Client: The target is a pyridoxamine 5'-phosphate oxidase family protein from Halorubellaceae, with this sequence: MADVRSVSLTATEIEGFLGDGGTGVLAVARDDEPYAFPVSYGFDADDGEFYLRLGYDDDSAKAAFVDEPCPAQLVVYEEATDGDGSLDIKSVVATGDLVRIPKDELTPEDVERLGKARTPEFEVWEQAKADIEFTVNKLVPESITGRRNVSERADSSV

My starting minibinder is: VRFRSRSEREELIEELAEAMRNIARILFGGDPTDPNSEDGRIAIRLLREFARRLFERFRRRRRRRR

The predicted pose of the binder on its target:
């Protein structure tokens, strides 16, 4: 029987996991209706804040959730399988408010942090860029938590 | 031959090119080809600020070596 262990990540481990940026899933809610979608993020470790560029088409469901400050979570998840079949899962959840940064208020620092967000293939800007509106948003977390789950081989003494 | 000067210029060019690419990504969906548009004015302001920051860093490194 595999032995599964779950431990909290330290602040240093969380920062190392997030790096300067990466990809994750942003979850928002309005009137108890959840909505989630993949995003690229930049991370500012000094302030503990995330930077996002969000694309919308005219029919985008996400526009109904993010036009004004809203509660949000960013989930960053990584799964690896060791050579013996053990599963190593790391995740970080940042919980807080998603706020819009008006483009005319962008600073060079904001641009640099957004530049760490990779342009993932799930952004649709090349196919319909004339039809896509983009906003710059920041997630201001009230909490950032991380966990690591490791399953060990059978025969382990637990 | 001024290897340090050539290397510093290449670094400057690469950092400015990266700033231009990031600004273009942020303004995608607007009209960045019109310098009188809002997106065009924002892009010009940001490029000016990046250039100022970069030249200040470059000047500070030269002073430190003296």
């Amino acid at each position: 029987m595999a032995d599964v262990r779950s431990v909290s990540l330290t602040a240093t481990e969380i920062e190392g996991f997030l790096g300067d940026g990466g990809t994750g899933v942003l979850a928002v809610a309005r009137d108890d209706e959840p909505y989630a979608f993949p995003v690229s993020y930049g991370f500012d470790a000094d302030d503990g804040e995330f930077y996002l560029r969000l694309g919308y088409d005219d029919d985008s469901a996400k526009a109904a959730f993010v036009d004004e400050p809203c509660p949000a979570q960013l989930v960053v998840y990584e799964e690896a399988t060791d050579g013996d079949g053990s599963l190593d899962i790391k995740s970080v959840v940042a919980t807080g408010d998603l706020v819009r940064i008006p483009k005319d208020e962008l600073t060079p620092e904001d641009v640099e942090r957004l530049g760490k967000a990779r342009t993932p293939e799930f952004e649709v800007w090349e196919q319909a860029k004339a039809d896509i509106e983009f906003t710059v948003n920041k997630l201001v977390p009230e909490s950032i938590t991380g966990r690591r789950n490791v399953s060990e081989r059978a025969d382990s003494s637990v | 031959v001024r290897f340090r000067s050539r290397s510093e210029r290449e670094e400057l060019i690469e950092e400015l090119a990266e700033a231009m690419r990031n600004i273009a990504r942020i303004l995608f969906g607007g009209d960045p080809t019109d310098p009188n548009s809002e997106d065009g004015r924002i892009a010009i302001r940001l490029l000016r600020e990046f250039a100022r920051r970069l030249f200040e860093r470059f000047r500070r490194r030269r002073r430190r070596r003296r």

Consultant: Every structure and binding outcome here is a computed prediction, not a laboratory measurement.

Client: I'm deciding whether to order the E38Y and L46A design. Does it bind better or worse than the starting sequence?

Consultant: Worse; predicted binding drops, and the binder's placement becomes too uncertain to read new contacts. In the binder's second helix, Glu38 sits near the target's like-charged Asp104, while Leu46 rests against the target's Leu106, Thr107 and Val111. Alanine probably leaves that patch underfilled, though the tyrosine could also be responsible. The starting sequence remains the parent sequence.

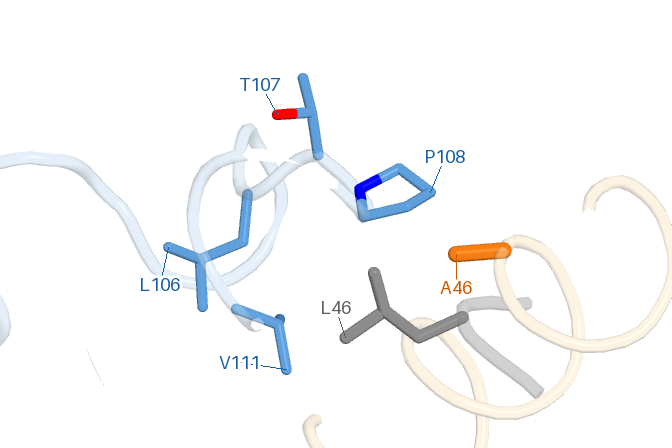
L46A, overlaid on the earlier pose, near the target's Leu106, Thr107, Pro108 and Val111, with the old side chain gray, the new one orange and target residues blue. These views use one predicted model apiece and draw its polar contacts as dashes; the text counts only contacts that most of the models share.

Client: Do E49R and F50Y strengthen the binder's hold on the target?

Consultant: No, modelled binding gets weaker, again without a dependable pose. In the parent sequence, both second-helix residues touch the target's Pro108, and Phe50 also reaches its Val111 and Glu112. A reversed charge or an added hydroxyl might fit poorly there, but I can't separate the two. Neither is kept.

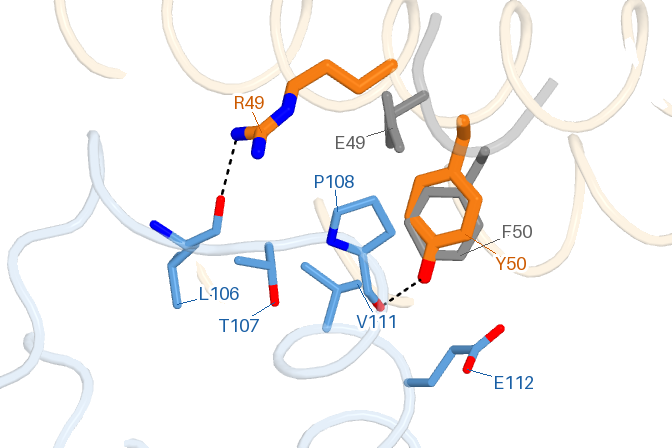
F50Y and E49R beside the target's Pro108, Val111 and Glu112.

Client: Is binding enhanced by R25W?

Consultant: Yes, the prediction is greatly enhanced. Arg25, in the binder's first helix, hydrogen-bonds to the target's Thr119 and makes a backbone hydrogen bond with the target's Arg53. Tryptophan keeps the backbone bond and lies against the target's Arg53, Leu114, Ala117, Arg118 and Phe122. Its broad ring likely suits these nonpolar groups and arginine stems better than another positive charge does.

Elsewhere, binder Ile23 gains contact with target Val111, binder Phe28 eases off target Lys129 and Phe134, and binder Glu38 no longer sits close to target Asp104. This becomes the parent sequence.

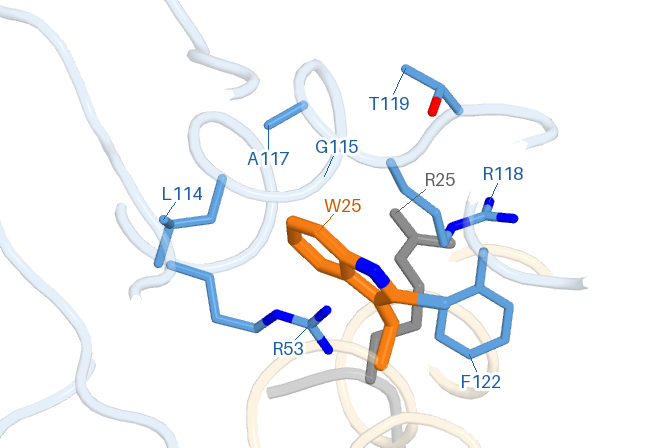
R25W among the target's Arg53, Leu114, Ala117, Arg118 and Phe122.

Client: Would R53Y in the binder make it better or worse than that parent sequence?

Consultant: Better; predicted binding improves. The binder's Arg53, on the second helix, touches the target's Pro108 and forms salt bridges with its Glu109 and Glu112. Tyrosine lies against all three and hydrogen-bonds to Glu112, while binder Arg57 picks up a salt bridge to that glutamate. Binder Ile23 loses its contact with target Val111. I infer that the ring covers this surface well while a neighbor supplies the charge pairing. Tyr53 is carried forward.

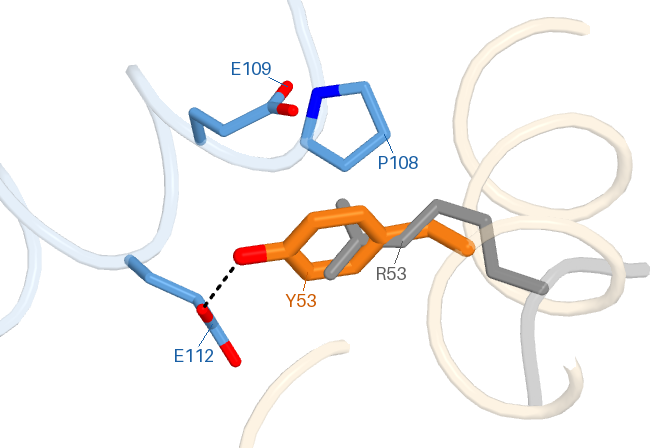
The binder's R53Y with the target's Pro108, Glu109 and Glu112.

Client: Do D31L and F50S strengthen the hold?

Consultant: Yes, they strengthen modelled binding. Asp31, in the binder's loop, has no lasting target contact, whereas leucine meets the target's Lys129 and Ala130. Ser50 only grazes target Pro108, giving up phenylalanine's contacts with Val111 and Glu112. Binder Ile23 regains target Val111, while binder Trp25 and Tyr53 lose their packing against target Leu114 and Glu112, respectively.

The new nonpolar loop contact is a plausible benefit, but neither substitution can take the credit alone. Both enter the parent sequence.

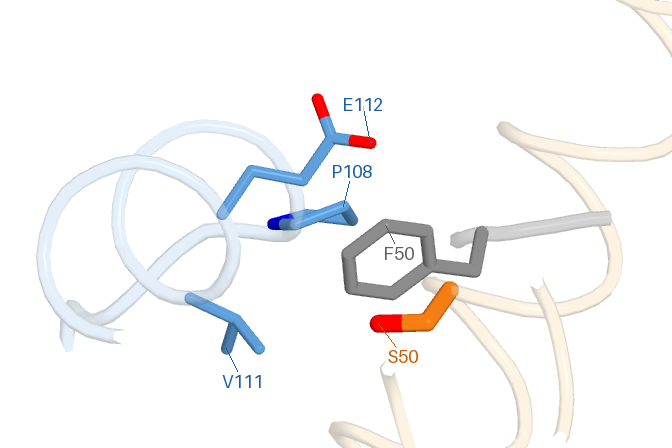
F50S near the target's Pro108, Val111 and Glu112.

Client: Is binding enhanced by R57W?

Consultant: No, it's predicted to be diminished. The binder's Arg57 pairs with the target's Glu112, and tryptophan finds no stable contact in its place. Binder Tyr53 also loses its hydrogen bond to Glu112, and binder Leu31 leaves target Lys129. This part of the second helix seems to need charge more than bulk, so Arg57 stays.

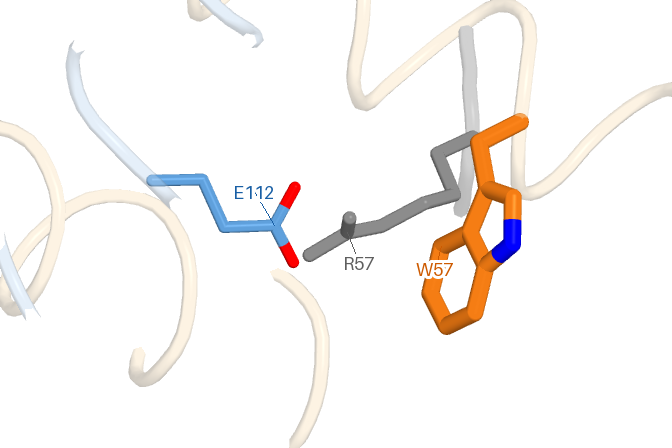
R57W and the target's Glu112.

Client: Would ordering the reversal, Y53R, get me a better or worse binder?

Consultant: Much worse; computed binding drops sharply. Arginine restores salt bridges to the target's Glu109 and Glu112, but loses tyrosine's contact with target Pro108. Both directions of this substitution favor tyrosine, suggesting that covering the proline is worth more than extra charge pairs, which must compete with water. Tyr53 stays.

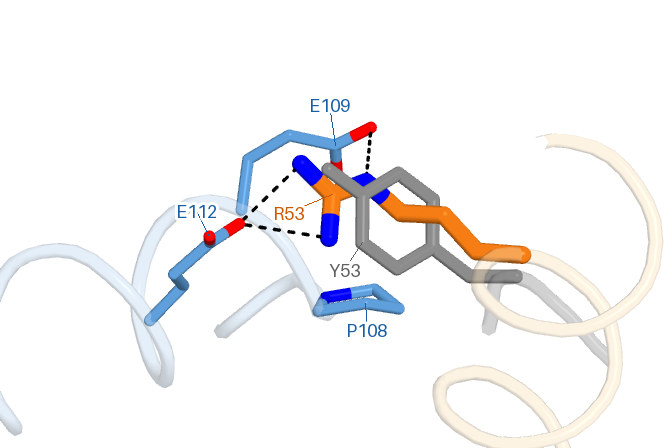
The binder's Y53R beside the target's Pro108, Glu109 and Glu112.

Client: Does N22D strengthen the hold?

Consultant: No, predicted binding stays roughly where it was. Asn22, on the binder's first helix, touches the target's Gly115 and hydrogen-bonds to its Arg118. The similarly shaped aspartate keeps the first contact and turns the second into a salt bridge, apparently an even trade. The parent sequence is unchanged.

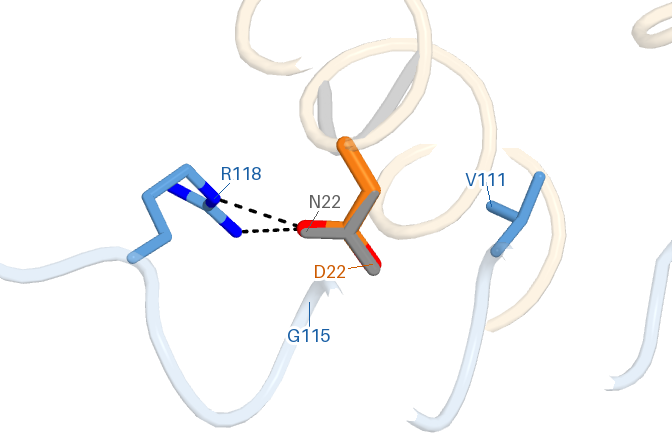
N22D with the target's Val111, Gly115 and Arg118.

Client: Is binding enhanced by I26W?

Consultant: No, it's greatly diminished in the prediction. Ile26, also on the first helix, fits against the target's Val111 and Leu114. Tryptophan keeps Leu114 but swaps Val111 for the target's Arg53. Binder Glu18, Arg21 and Asn22 all lose their interactions with target Arg118, including a salt bridge and a hydrogen bond. The ring is probably too large here and displaces the helix. Ile26 stays.

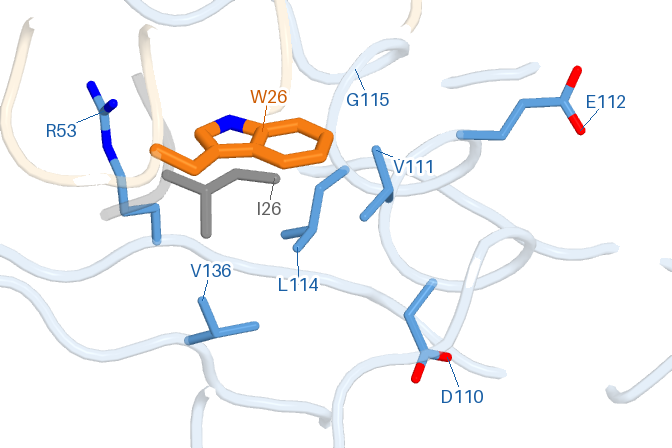
I26W among the target's Arg53, Val111, Leu114 and Gly115.

Client: Is a design with E18Q and N22D better or worse than the parent sequence?

Consultant: Neither, it's predicted to be about the same. On the first helix, Glu18 forms a salt bridge with the target's Arg118, which glutamine only brushes. Asp22 supplies a bridge instead, and binder Tyr53 adds packing against target Glu112. The charge pair effectively moves one helical turn, which may explain the tie. Neither substitution is kept.

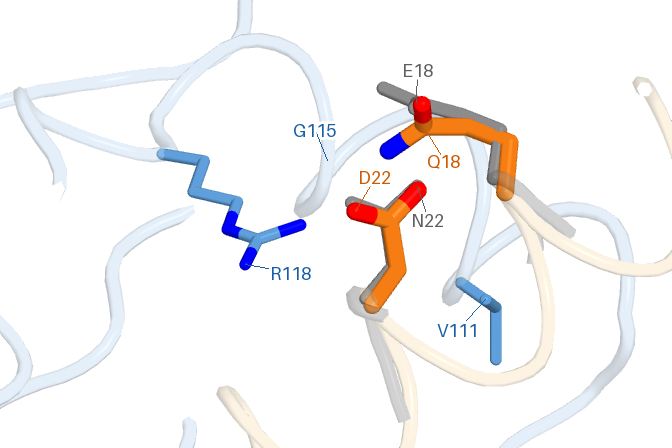
N22D and E18Q near the target's Gly115 and Arg118.

Client: Does E14R strengthen the hold?

Consultant: No, modelled binding hardly moves. Neither glutamate nor arginine at this first-helix position makes a persistent target contact, so the charge reversal presumably goes unfelt. Glu14 stays.

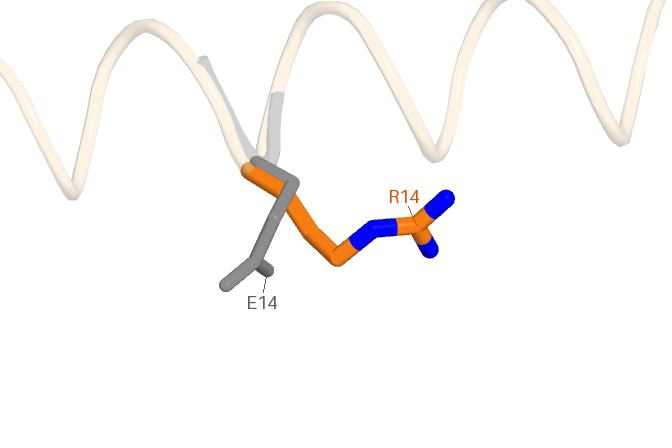
E14R, with no target residue near enough to draw.

Client: Is binding enhanced by F28G with E49Q?

Consultant: No, it's essentially unaltered in the prediction. Binder Phe28 only skims the target's Phe134, and glycine skims that and the target's Arg53. Binder Gln49 touches target Pro108 as glutamate does, so that contact seems not to need a charge.

Binder Trp25 and Arg45 gain packing against target Leu114 and Asp104, respectively. Meanwhile, binder Leu27 and Asp39 lose target Lys103, and binder Leu31 loses target Lys129. These shifts may offset each other, and the parent sequence stands.

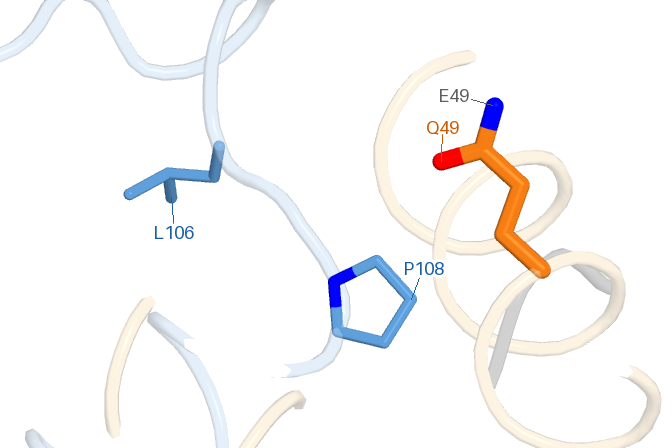
E49Q beside the target's Leu106 and Pro108.

Client: I'm considering I23V with R61E. Better or worse?

Consultant: Worse; predicted binding drops, though the contacts don't explain why. Binder Val23 touches the target's Val111 as isoleucine does, and position 61, late in the second helix, has no steady contact either way. A smaller side chain or an added negative charge could matter, but neither is isolated. Both are dropped.

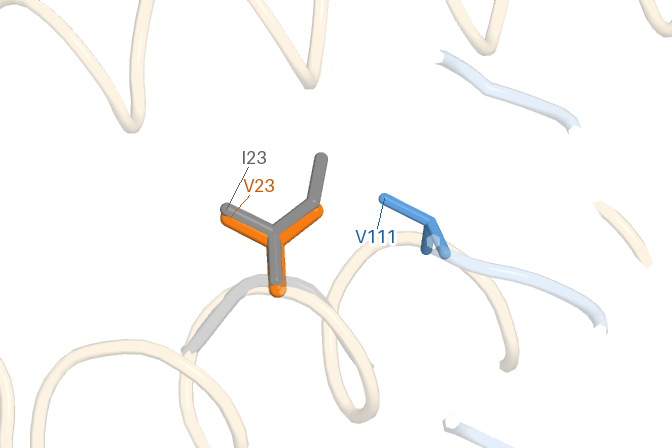
I23V and the target's Val111.

Client: Do L31Y and L46P strengthen the hold?

Consultant: No, computed binding gets far weaker. Binder Leu31 touches the target's Lys129 and Ala130, while tyrosine reaches its Trp125, Ala128, Lys129 and Phe134 and hydrogen-bonds to the Gln127 backbone. Binder Trp25 also gains target Glu123.

However, binder Pro46 loses leucine's contacts with target Leu106, Thr107 and Val111. Binder Asp39 loses its bridge to target Lys103, and binder Ile42 leaves target Asp104. Proline disrupts helices, so it is the likelier culprit, but tyrosine's own effect is unknown. Neither is kept.

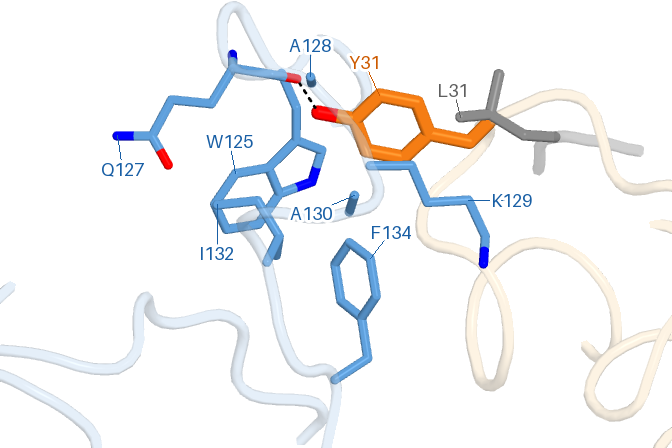
L31Y among the target's Trp125, Gln127, Ala128, Lys129, Ala130 and Phe134.

Client: Is binding enhanced by S7A?

Consultant: No, the prediction is essentially unaltered. Alanine generally favors helices, but this position early in the binder's first helix doesn't engage the target with either residue. Ser7 stays.

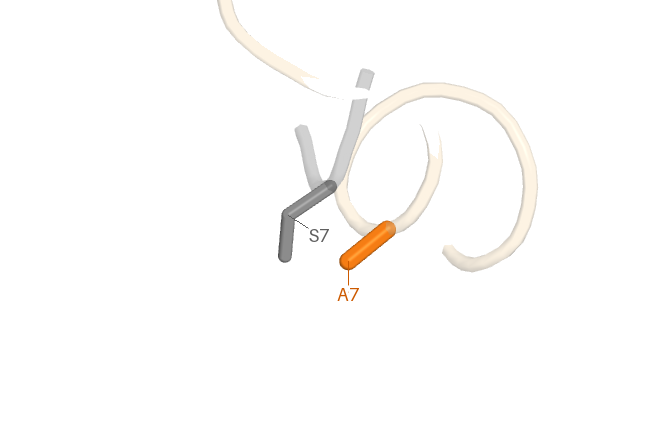
S7A, with no target residue within drawing range.

Client: If I order N22D with F28G, is that better or worse?

Consultant: Neither, predicted binding is about level. Binder Asp22 again replaces a hydrogen bond to target Arg118 with a salt bridge, and binder Gly28 grazes the target's Arg53, Ala128 and Phe134. As in the other Gly28 design, binder Trp25 gains target Leu114, while the binder's Leu27, Asp39 and Leu31 lose their target lysines. Those shifts therefore seem to follow the glycine, with little net effect. The parent sequence stands.

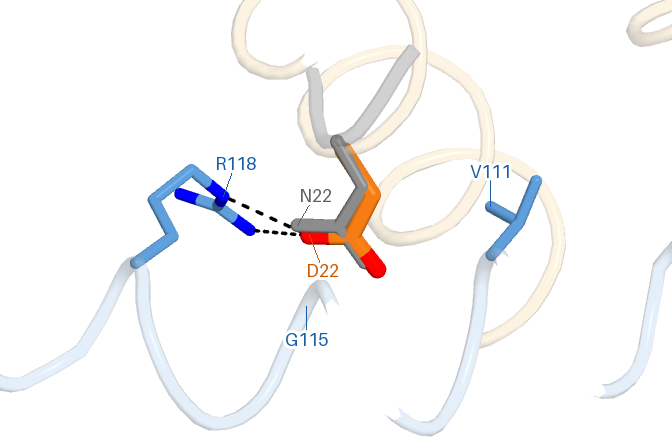
N22D near the target's Val111, Gly115 and Arg118.

Client: Do R9L and N22D strengthen the hold?

Consultant: No, modelled binding stays about where it was. Position 9, on the first helix, stays off the target as arginine or leucine. Binder Asp22 keeps target Gly115 and pairs with Arg118, binder Tyr53 gains packing against target Glu112, and binder Leu31 loses target Lys129. These look like minor exchanges, and neither substitution is kept.

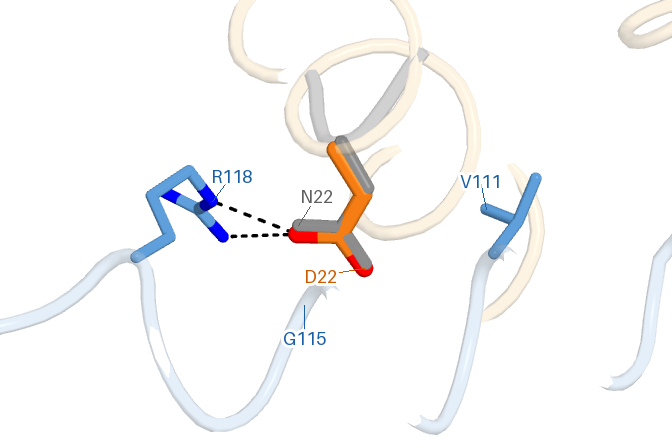
N22D alongside the target's Val111, Gly115 and Arg118.

Client: Which design comes out best overall?

Consultant: The one carrying R25W, D31L, F50S and R53Y. It is predicted to bind far better than the starting sequence, with a confidently modelled interface. Its sequence is: VRFRSRSEREELIEELAEAMRNIAWILFGGLPTDPNSEDGRIAIRLLRESARYLFERFRRRRRRRR

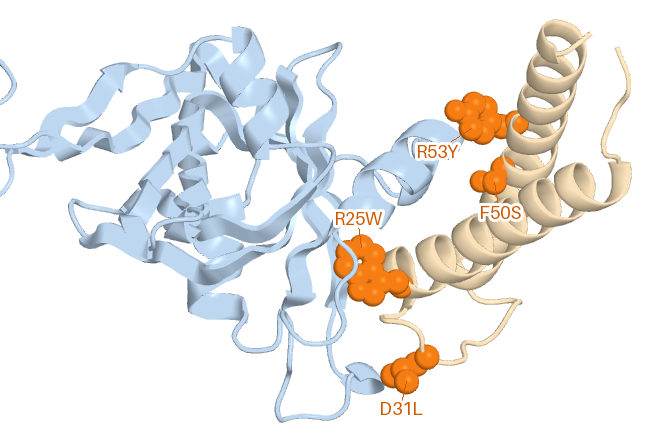
The whole final complex, with the target pale blue, the binder pale orange and side chains that differ from the start as orange spheres.

Client: So what does this target want from a binder?

Consultant: The predictions favor well-fitted nonpolar contacts bordered by polar ones. On the binder's first helix, that means tryptophan at 25 against target Arg53, Ala117 and Arg118, with isoleucines at 23 and 26 against target Val111. Binder positions 18 and 22 offer polar partners to target Arg118, with the negative charge acceptable at either. Loop Leu31 covers target Lys129 and Ala130, though its benefit is seen only together with Ser50.

On the second helix, they favor Leu46 against target Leu106, Thr107 and Val111, tyrosine at 53 across target Pro108 and Glu109, and arginine at 57 paired with target Glu112. Binder Asp39, Ile42 and Arg45 hold the target's stretch from Lys103 to Leu106, though none is varied.

The predictions argue against tryptophan at binder positions 26 or 57 and arginine at 25 or 53. Alanine and proline at 46 are also suspect, although each appears only alongside another substitution. Changes at 7, 9 and 14, away from the target, offer no predicted gain.